Binder variants against a DUF465 domain-containing protein

The target was a DUF465 domain-containing protein from Pseudomonadota.

Target sequence: MTEEQQTDLGIKIEELKSEHRALDKELQDIVAGTGTADQLTIKRLKKRKLLLKDTFTNLESKLIPNLLA

Starting binder sequence: SERRARRIERIIRYFRRNPGMAEIVLRVVDQFSEDELEVGITALREVRRETKSPDDRRAFRRAIRAMERRLAELRAAQ

All structures and effects on binding were computed predictions, presumably reasonable but not measured.

The first variant had glutamate in place of Met67, a residue in binder helix 4 that grazed target Leu68. With this edit, predicted binding came out weaker than for the starting design, which remained the reference (the best design so far). The variant could not be placed confidently on the target, possibly because a charge was poorly tolerated beside the leucine.

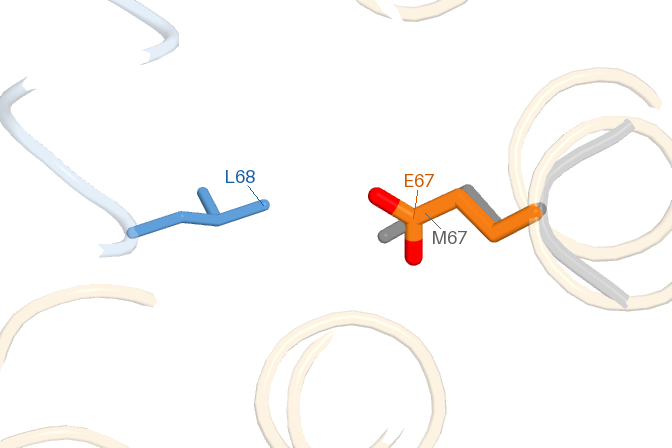
Glutamate (orange) in place of Met67 (gray) near target Leu68 (blue), with the variant laid onto the earlier design's pose. These views use one predicted model apiece and draw its polar contacts as dashes; the text goes by what most predictions agree on, which may be fewer bonds.

Phenylalanine was tried in place of Arg10, which lay in helix 1 against target Glu3 and hydrogen-bonded to the target backbone at Leu67 and Ala69. On this prediction, the edit would make binding weaker. No reliable binding arrangement emerged. The ring could not form those hydrogen bonds, and its rigid bulk may have suited the site poorly.

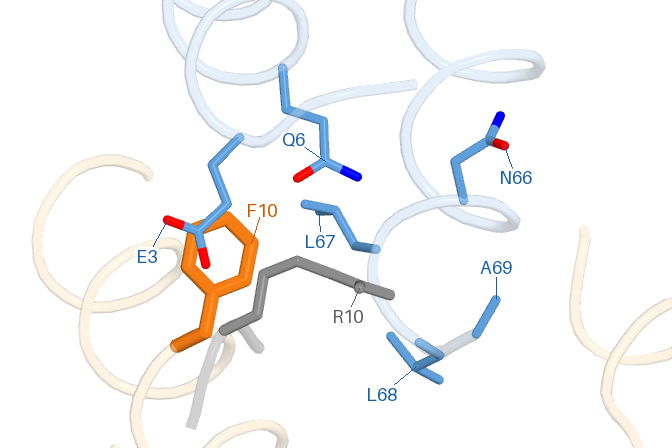
Phenylalanine in place of Arg10, with target Glu3, Gln6, Leu67 and Ala69.

Glutamate in place of Gln31 was combined with lysine in place of Phe32. Gln31, in helix 2, brushed target Ser61 and Pro65, while Phe32, in the following loop, rested on target Ile64, Pro65 and Leu68. According to the prediction, the pair made the binder worse at holding the target. The complex was left uncertain. Charges probably suited this nonpolar patch badly, although neither edit was tested alone.

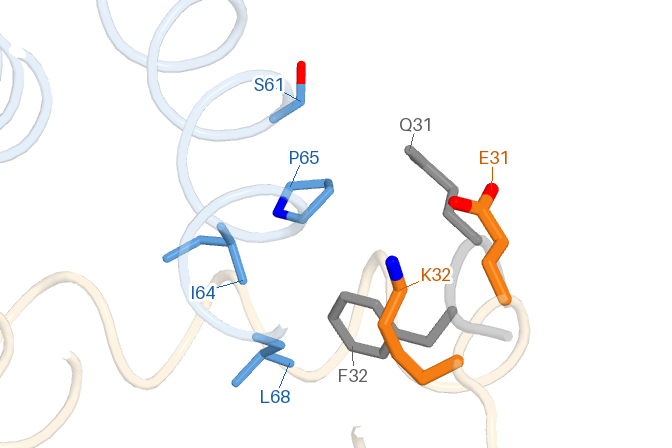
Glutamate in place of Gln31 and lysine in place of Phe32, with target Ser61, Ile64, Pro65 and Leu68.

The next variant had phenylalanine in place of Asn18, a residue between helices 1 and 2 with no persistent target contact. The predicted effect on binding was favorable, and this variant became the reference. The ring lay against target Thr7, Gly10, Ile11 and Glu14, and binder Arg17 gained a salt bridge to that glutamate. Glycine leaves a hollow on a helix surface, which the ring plausibly filled.

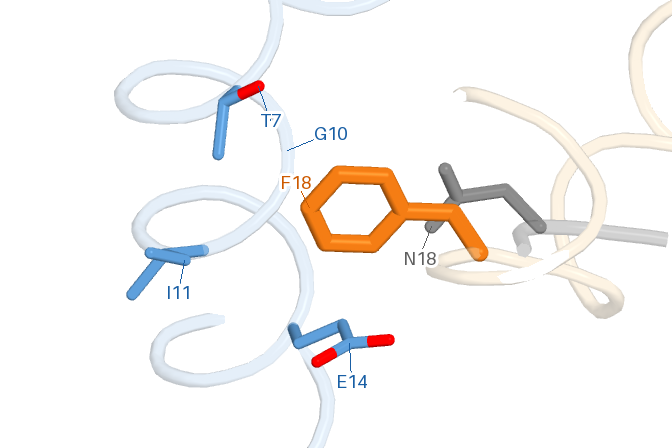
Phenylalanine in place of Asn18, with target Thr7, Gly10, Ile11 and Glu14.

Serine was introduced in place of Gly20, in helix 2, which made no consistent contact with the target. The edit left predicted binding essentially unchanged and was not kept. The serine only skimmed target Lys17, apparently too lightly to matter.

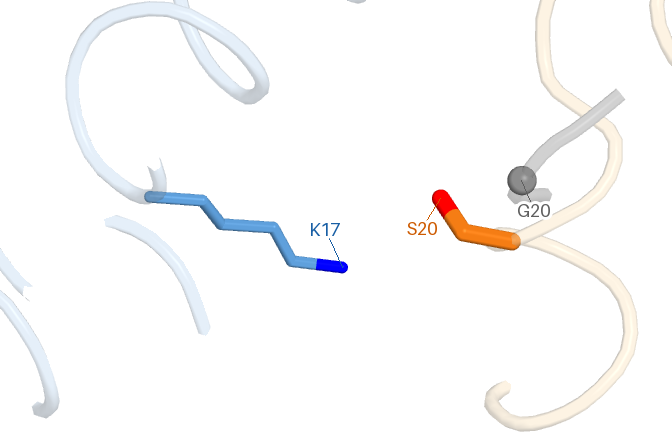
Serine in place of Gly20, with target Lys17.

Valine went in place of Tyr14, a helix 1 residue resting on target Gln6 and Leu67. With valine, modelled binding came out about equal to that of the reference, which was retained. Val14 still touched target Leu67, and binder Ile11, Phe15 and Arg27 gained packing. This may have offset the loss of the hydrogen bonds from binder Arg10 to the target backbone and of the salt bridge from binder Arg17.

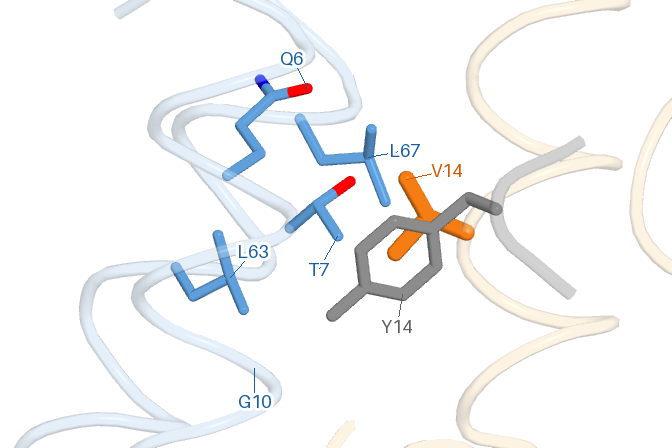
Valine in place of Tyr14, with target Gln6, Leu63 and Leu67.

Alanine in place of Ile24 was paired with valine in place of Phe32. In the reference, Ile24 in helix 2 touched target Glu60 and Ile64, and Phe32 touched target Ile64 and Leu68. On this prediction, the pair would make binding much stronger, and both edits were carried forward. Ala24 met target Glu60, and Val32 met target Pro65. Binder Arg27 and Val28 gained packing against target Thr57 and Ser61, respectively, and binder Tyr14 gained a hydrogen bond to the backbone of target Gly10. Smaller side chains may have let helix 2 settle more closely, but their separate contributions were unresolved.

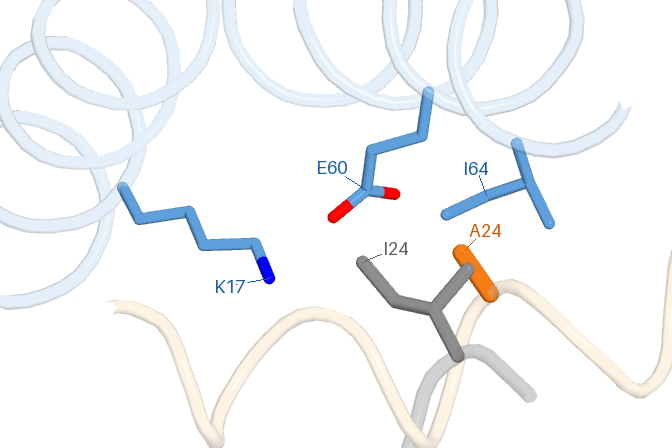
Alanine in place of Ile24, with target Lys17, Glu60 and Ile64.

Another variant carried arginine in place of Ile11 and valine in place of Phe18. Ile11, in helix 1, lay against target Leu68, and Phe18 covered the patch around target Gly10. According to the prediction, these edits made the binder far worse at holding the target. No dependable placement was obtained. Adding charge at one nonpolar contact and shrinking another could each have contributed.

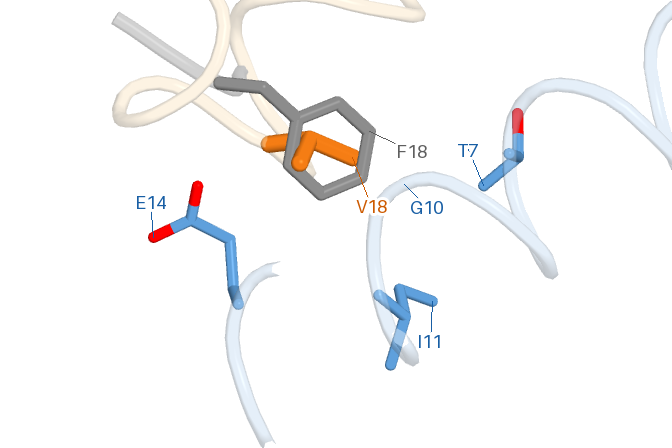
Valine in place of Phe18, with target Thr7, Gly10, Ile11 and Glu14.

Tyrosine in place of Arg17 accompanied serine in place of Val32. Arg17, in helix 1, formed the salt bridge with target Glu14, and Val32 touched target Pro65. The computed effect on binding was unfavorable. Tyr17 found no lasting contact, Ser32 only grazed target Leu68, and binder Tyr14 lost its bond to target Gly10. The missing nonpolar contact, the missing salt bridge or both may have been responsible.

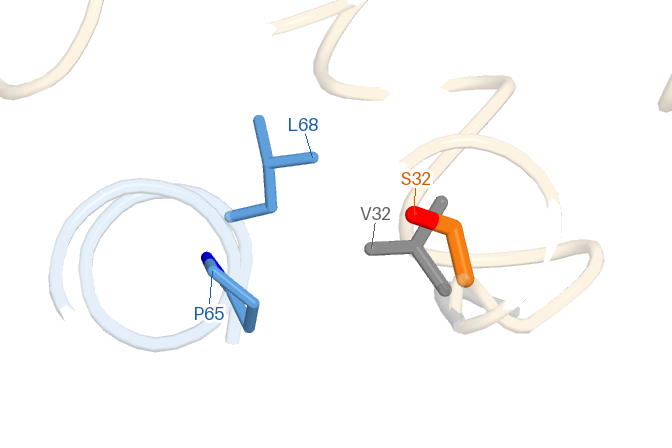
Serine in place of Val32, with target Pro65 and Leu68.

Phenylalanine in place of Arg10 was then combined with glutamine in place of Ala24. Arg10 formed a salt bridge with target Glu3, and Ala24 sat against target Glu60. Together the edits weakened predicted binding. Phe10 touched target Glu3 and Gln6, and Gln24 still met target Glu60, but the salt bridges from binder positions 10, 13 and 17 disappeared. New packing elsewhere apparently did not compensate.

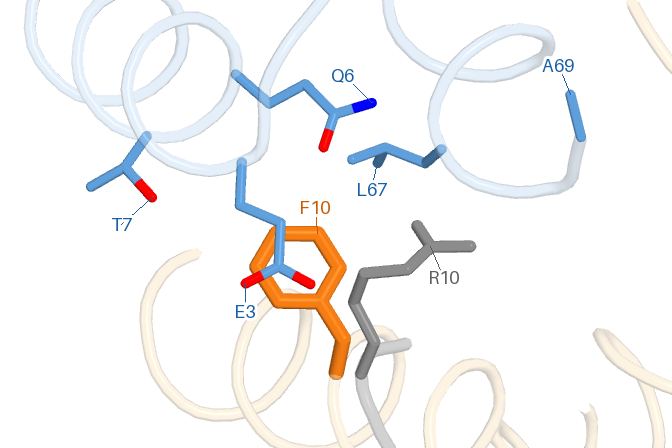
Phenylalanine in place of Arg10, with target Glu3, Gln6 and Thr7.

Isoleucine in place of Gln31 came with tyrosine in place of Val32. Gln31 lightly touched target Ser61 and Pro65, and Val32 rested on the same proline. With these edits, predicted binding came out weaker than for the reference. Ile31 met target Pro65, while Tyr32 lay against target Ile64 and Leu68 and hydrogen-bonded to the backbone of the former. However, binder Tyr14 lost its bonds to the target backbone, and binder Arg27 left target Thr57. A large ring at position 32 may have gained local contact at the expense of the wider fit.

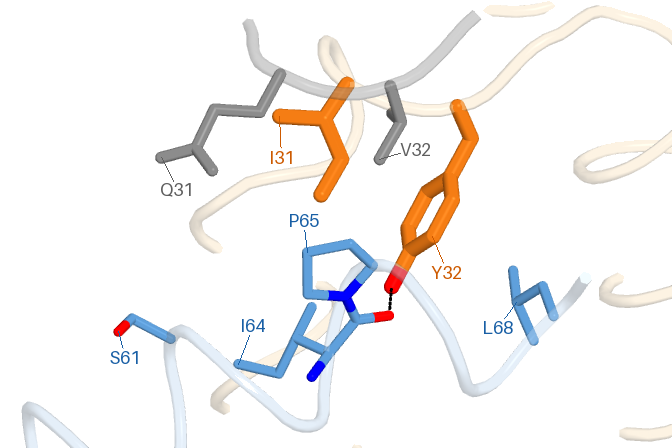
Isoleucine in place of Gln31 and tyrosine in place of Val32, with target Ser61, Ile64, Pro65 and Leu68.

Isoleucine was tried in place of Glu36, which reached from helix 3 to target Leu68 and Ala69. On this prediction, the edit would make little difference to binding, and the reference stood. Isoleucine touched the same residues, suggesting that this contact did not depend on charge.

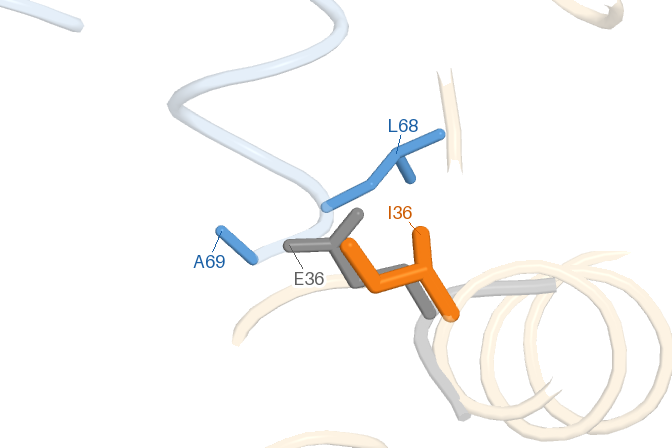
Isoleucine in place of Glu36, with target Leu68 and Ala69.

The next variant had asparagine in place of Arg17, the partner of target Glu14, and serine in place of Ala24, which adjoined target Glu60. According to the prediction, the pair left the binder worse at holding the target. Asn17 made no stable contact, whereas Ser24 hydrogen-bonded to target Lys17 and Glu60. Binder Arg27 now lay near target Lys17 and Lys53, and binder Tyr14 lost contacts. Charge repulsion and these losses may have outweighed the new bonds.

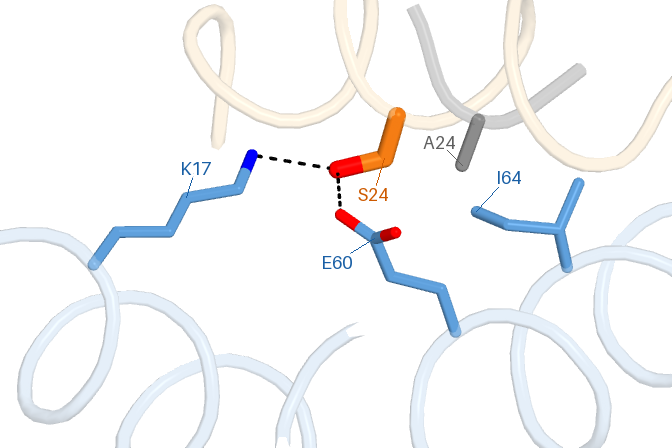
Serine in place of Ala24, with target Lys17, Glu60 and Ile64.

Phenylalanine in place of Tyr14 was paired with serine in place of Gly20. Tyr14 touched target Gln6, Leu63 and Leu67 and hydrogen-bonded to the target backbone at Gln6 and Gly10. The backbone of Gly20 by now bonded to target Lys17. The predicted effect on binding was favorable, and the variant became the reference. Phe14 kept the leucine contacts, while Ser20 kept the backbone bond and added hydrogen bonds to target Glu14 and Lys17. Binder Arg17 exchanged its salt bridge for packing against target Ile11. Serine alone had been neutral earlier, so any benefit from it probably depended on Phe14 or on the intervening edits.

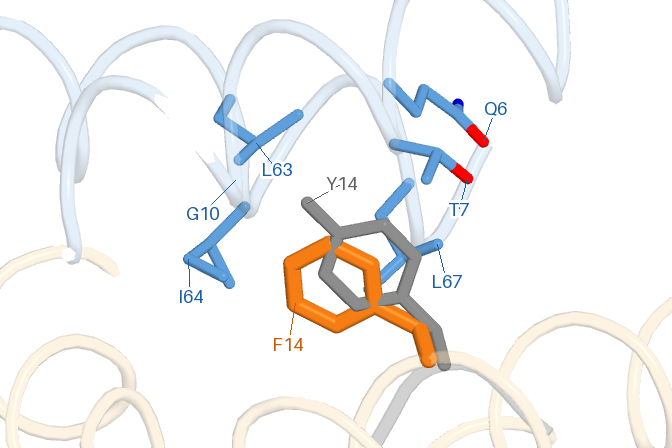
Phenylalanine in place of Tyr14, with target Gln6, Gly10, Leu63 and Leu67.

Leucine in place of Arg7 accompanied histidine in place of Ser20. Arg7, in helix 1, hydrogen-bonded to the backbone of target Leu68, and Ser20 to target Glu14 and Lys17. The edits left computed binding about the same and were not adopted. Leu7 made only glancing contact, but His20 touched both of the serine's partners and bonded to the lysine. New polar contacts from binder Arg10 and Arg17 may have balanced the losses.

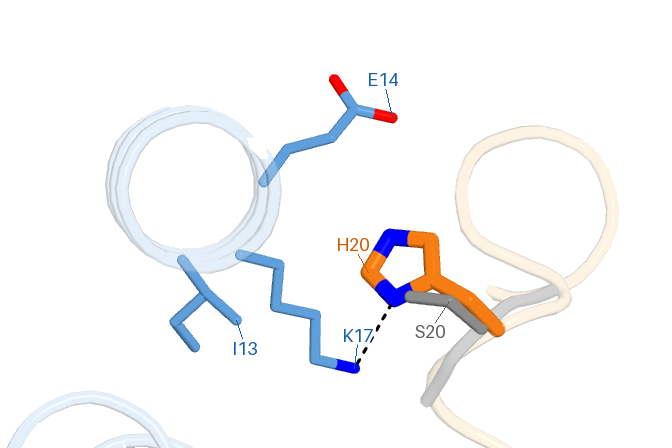
Histidine in place of Ser20, with target Ile13, Glu14 and Lys17.

Valine in place of Arg10 was combined with methionine in place of Arg27. Arg10 now simply rested against target Glu3, while Arg27, in helix 2, touched target Thr57 and formed a salt bridge with target Glu60. With both edits, predicted binding came out about equal to that of the reference, which was kept. Val10 preserved the packing, and Met27 had no regular partner. Neither arginine therefore appeared essential in this setting.

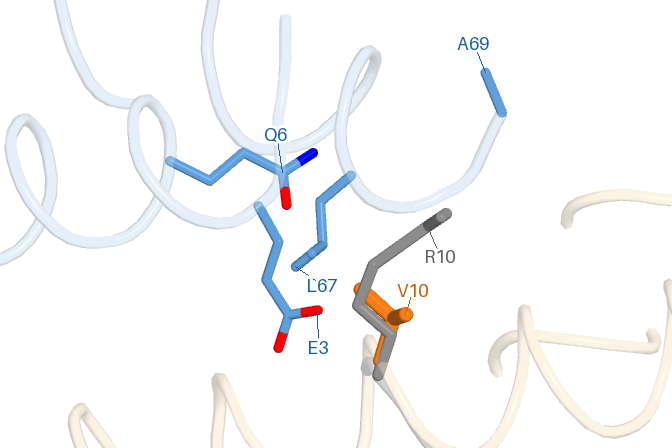
Valine in place of Arg10, with target Glu3, Gln6, Leu67 and Ala69.

Glycine in place of Met21 came with glutamate in place of Arg27. Met21, in helix 2, touched target Gly10, Ile13 and Glu60, and Arg27 engaged target Thr57 and Glu60. On this prediction, binding would be much the same, so the reference stood. Gly21 only brushed target Lys17, Glu60 and Ile64, and Glu27 made no sustained contact. The contacts did not explain why these losses were tolerated.

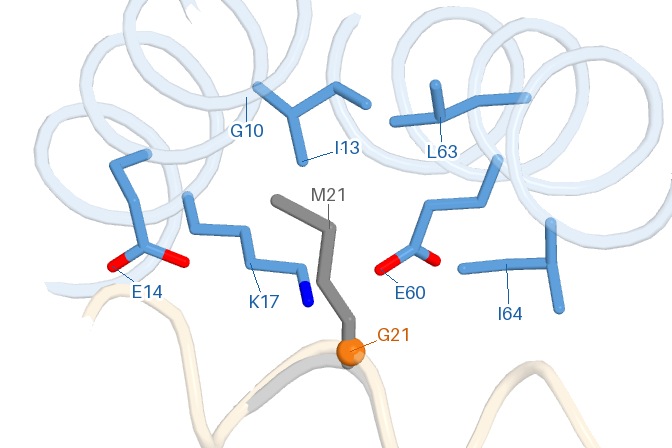
Glycine in place of Met21, with target Gly10, Ile13, Lys17, Glu60 and Ile64.

The best design overall carried phenylalanine in place of both Tyr14 and Asn18, serine in place of Gly20, alanine in place of Ile24 and valine in place of Phe32. It was predicted to bind far better than the starting design, with a confidently modelled interface.

Final binder sequence: SERRARRIERIIRFFRRFPSMAEAVLRVVDQVSEDELEVGITALREVRRETKSPDDRRAFRRAIRAMERRLAELRAAQ

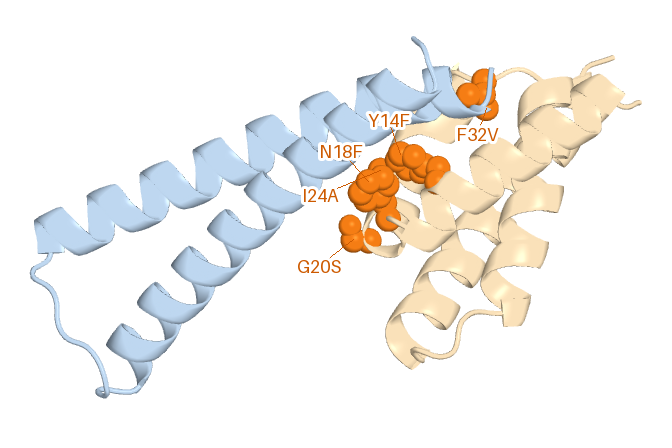
The final complex, with the target in pale blue, the binder in pale orange and side chains that differ from the start as orange spheres.

Overall, the predictions favored a largely nonpolar binder face with polar contacts around it. The clearest single gain came from phenylalanine at binder position 18, over target Thr7, Gly10, Ile11 and Glu14. Binder Ile11, Phe14 and Phe15 together covered target Leu63, Leu67 and Leu68, and binder Val28 lay against target Ser61, Ile64 and Pro65. Paired edits supported compact nonpolar residues at position 24, facing target Glu60, and position 32, facing target Pro65, as well as a hydrogen-bonding side chain at position 20, beside target Glu14 and Lys17. Binder positions 7, 21, 27 and 36 tolerated the replacements tried.

The predictions disfavored phenylalanine at binder position 10 and glutamate at 67. On the less certain evidence of paired edits, they also argued against charges at 11, 31 and 32, a smaller residue at 18, tyrosine or asparagine at 17, and bulky or polar side chains at 24 and 32.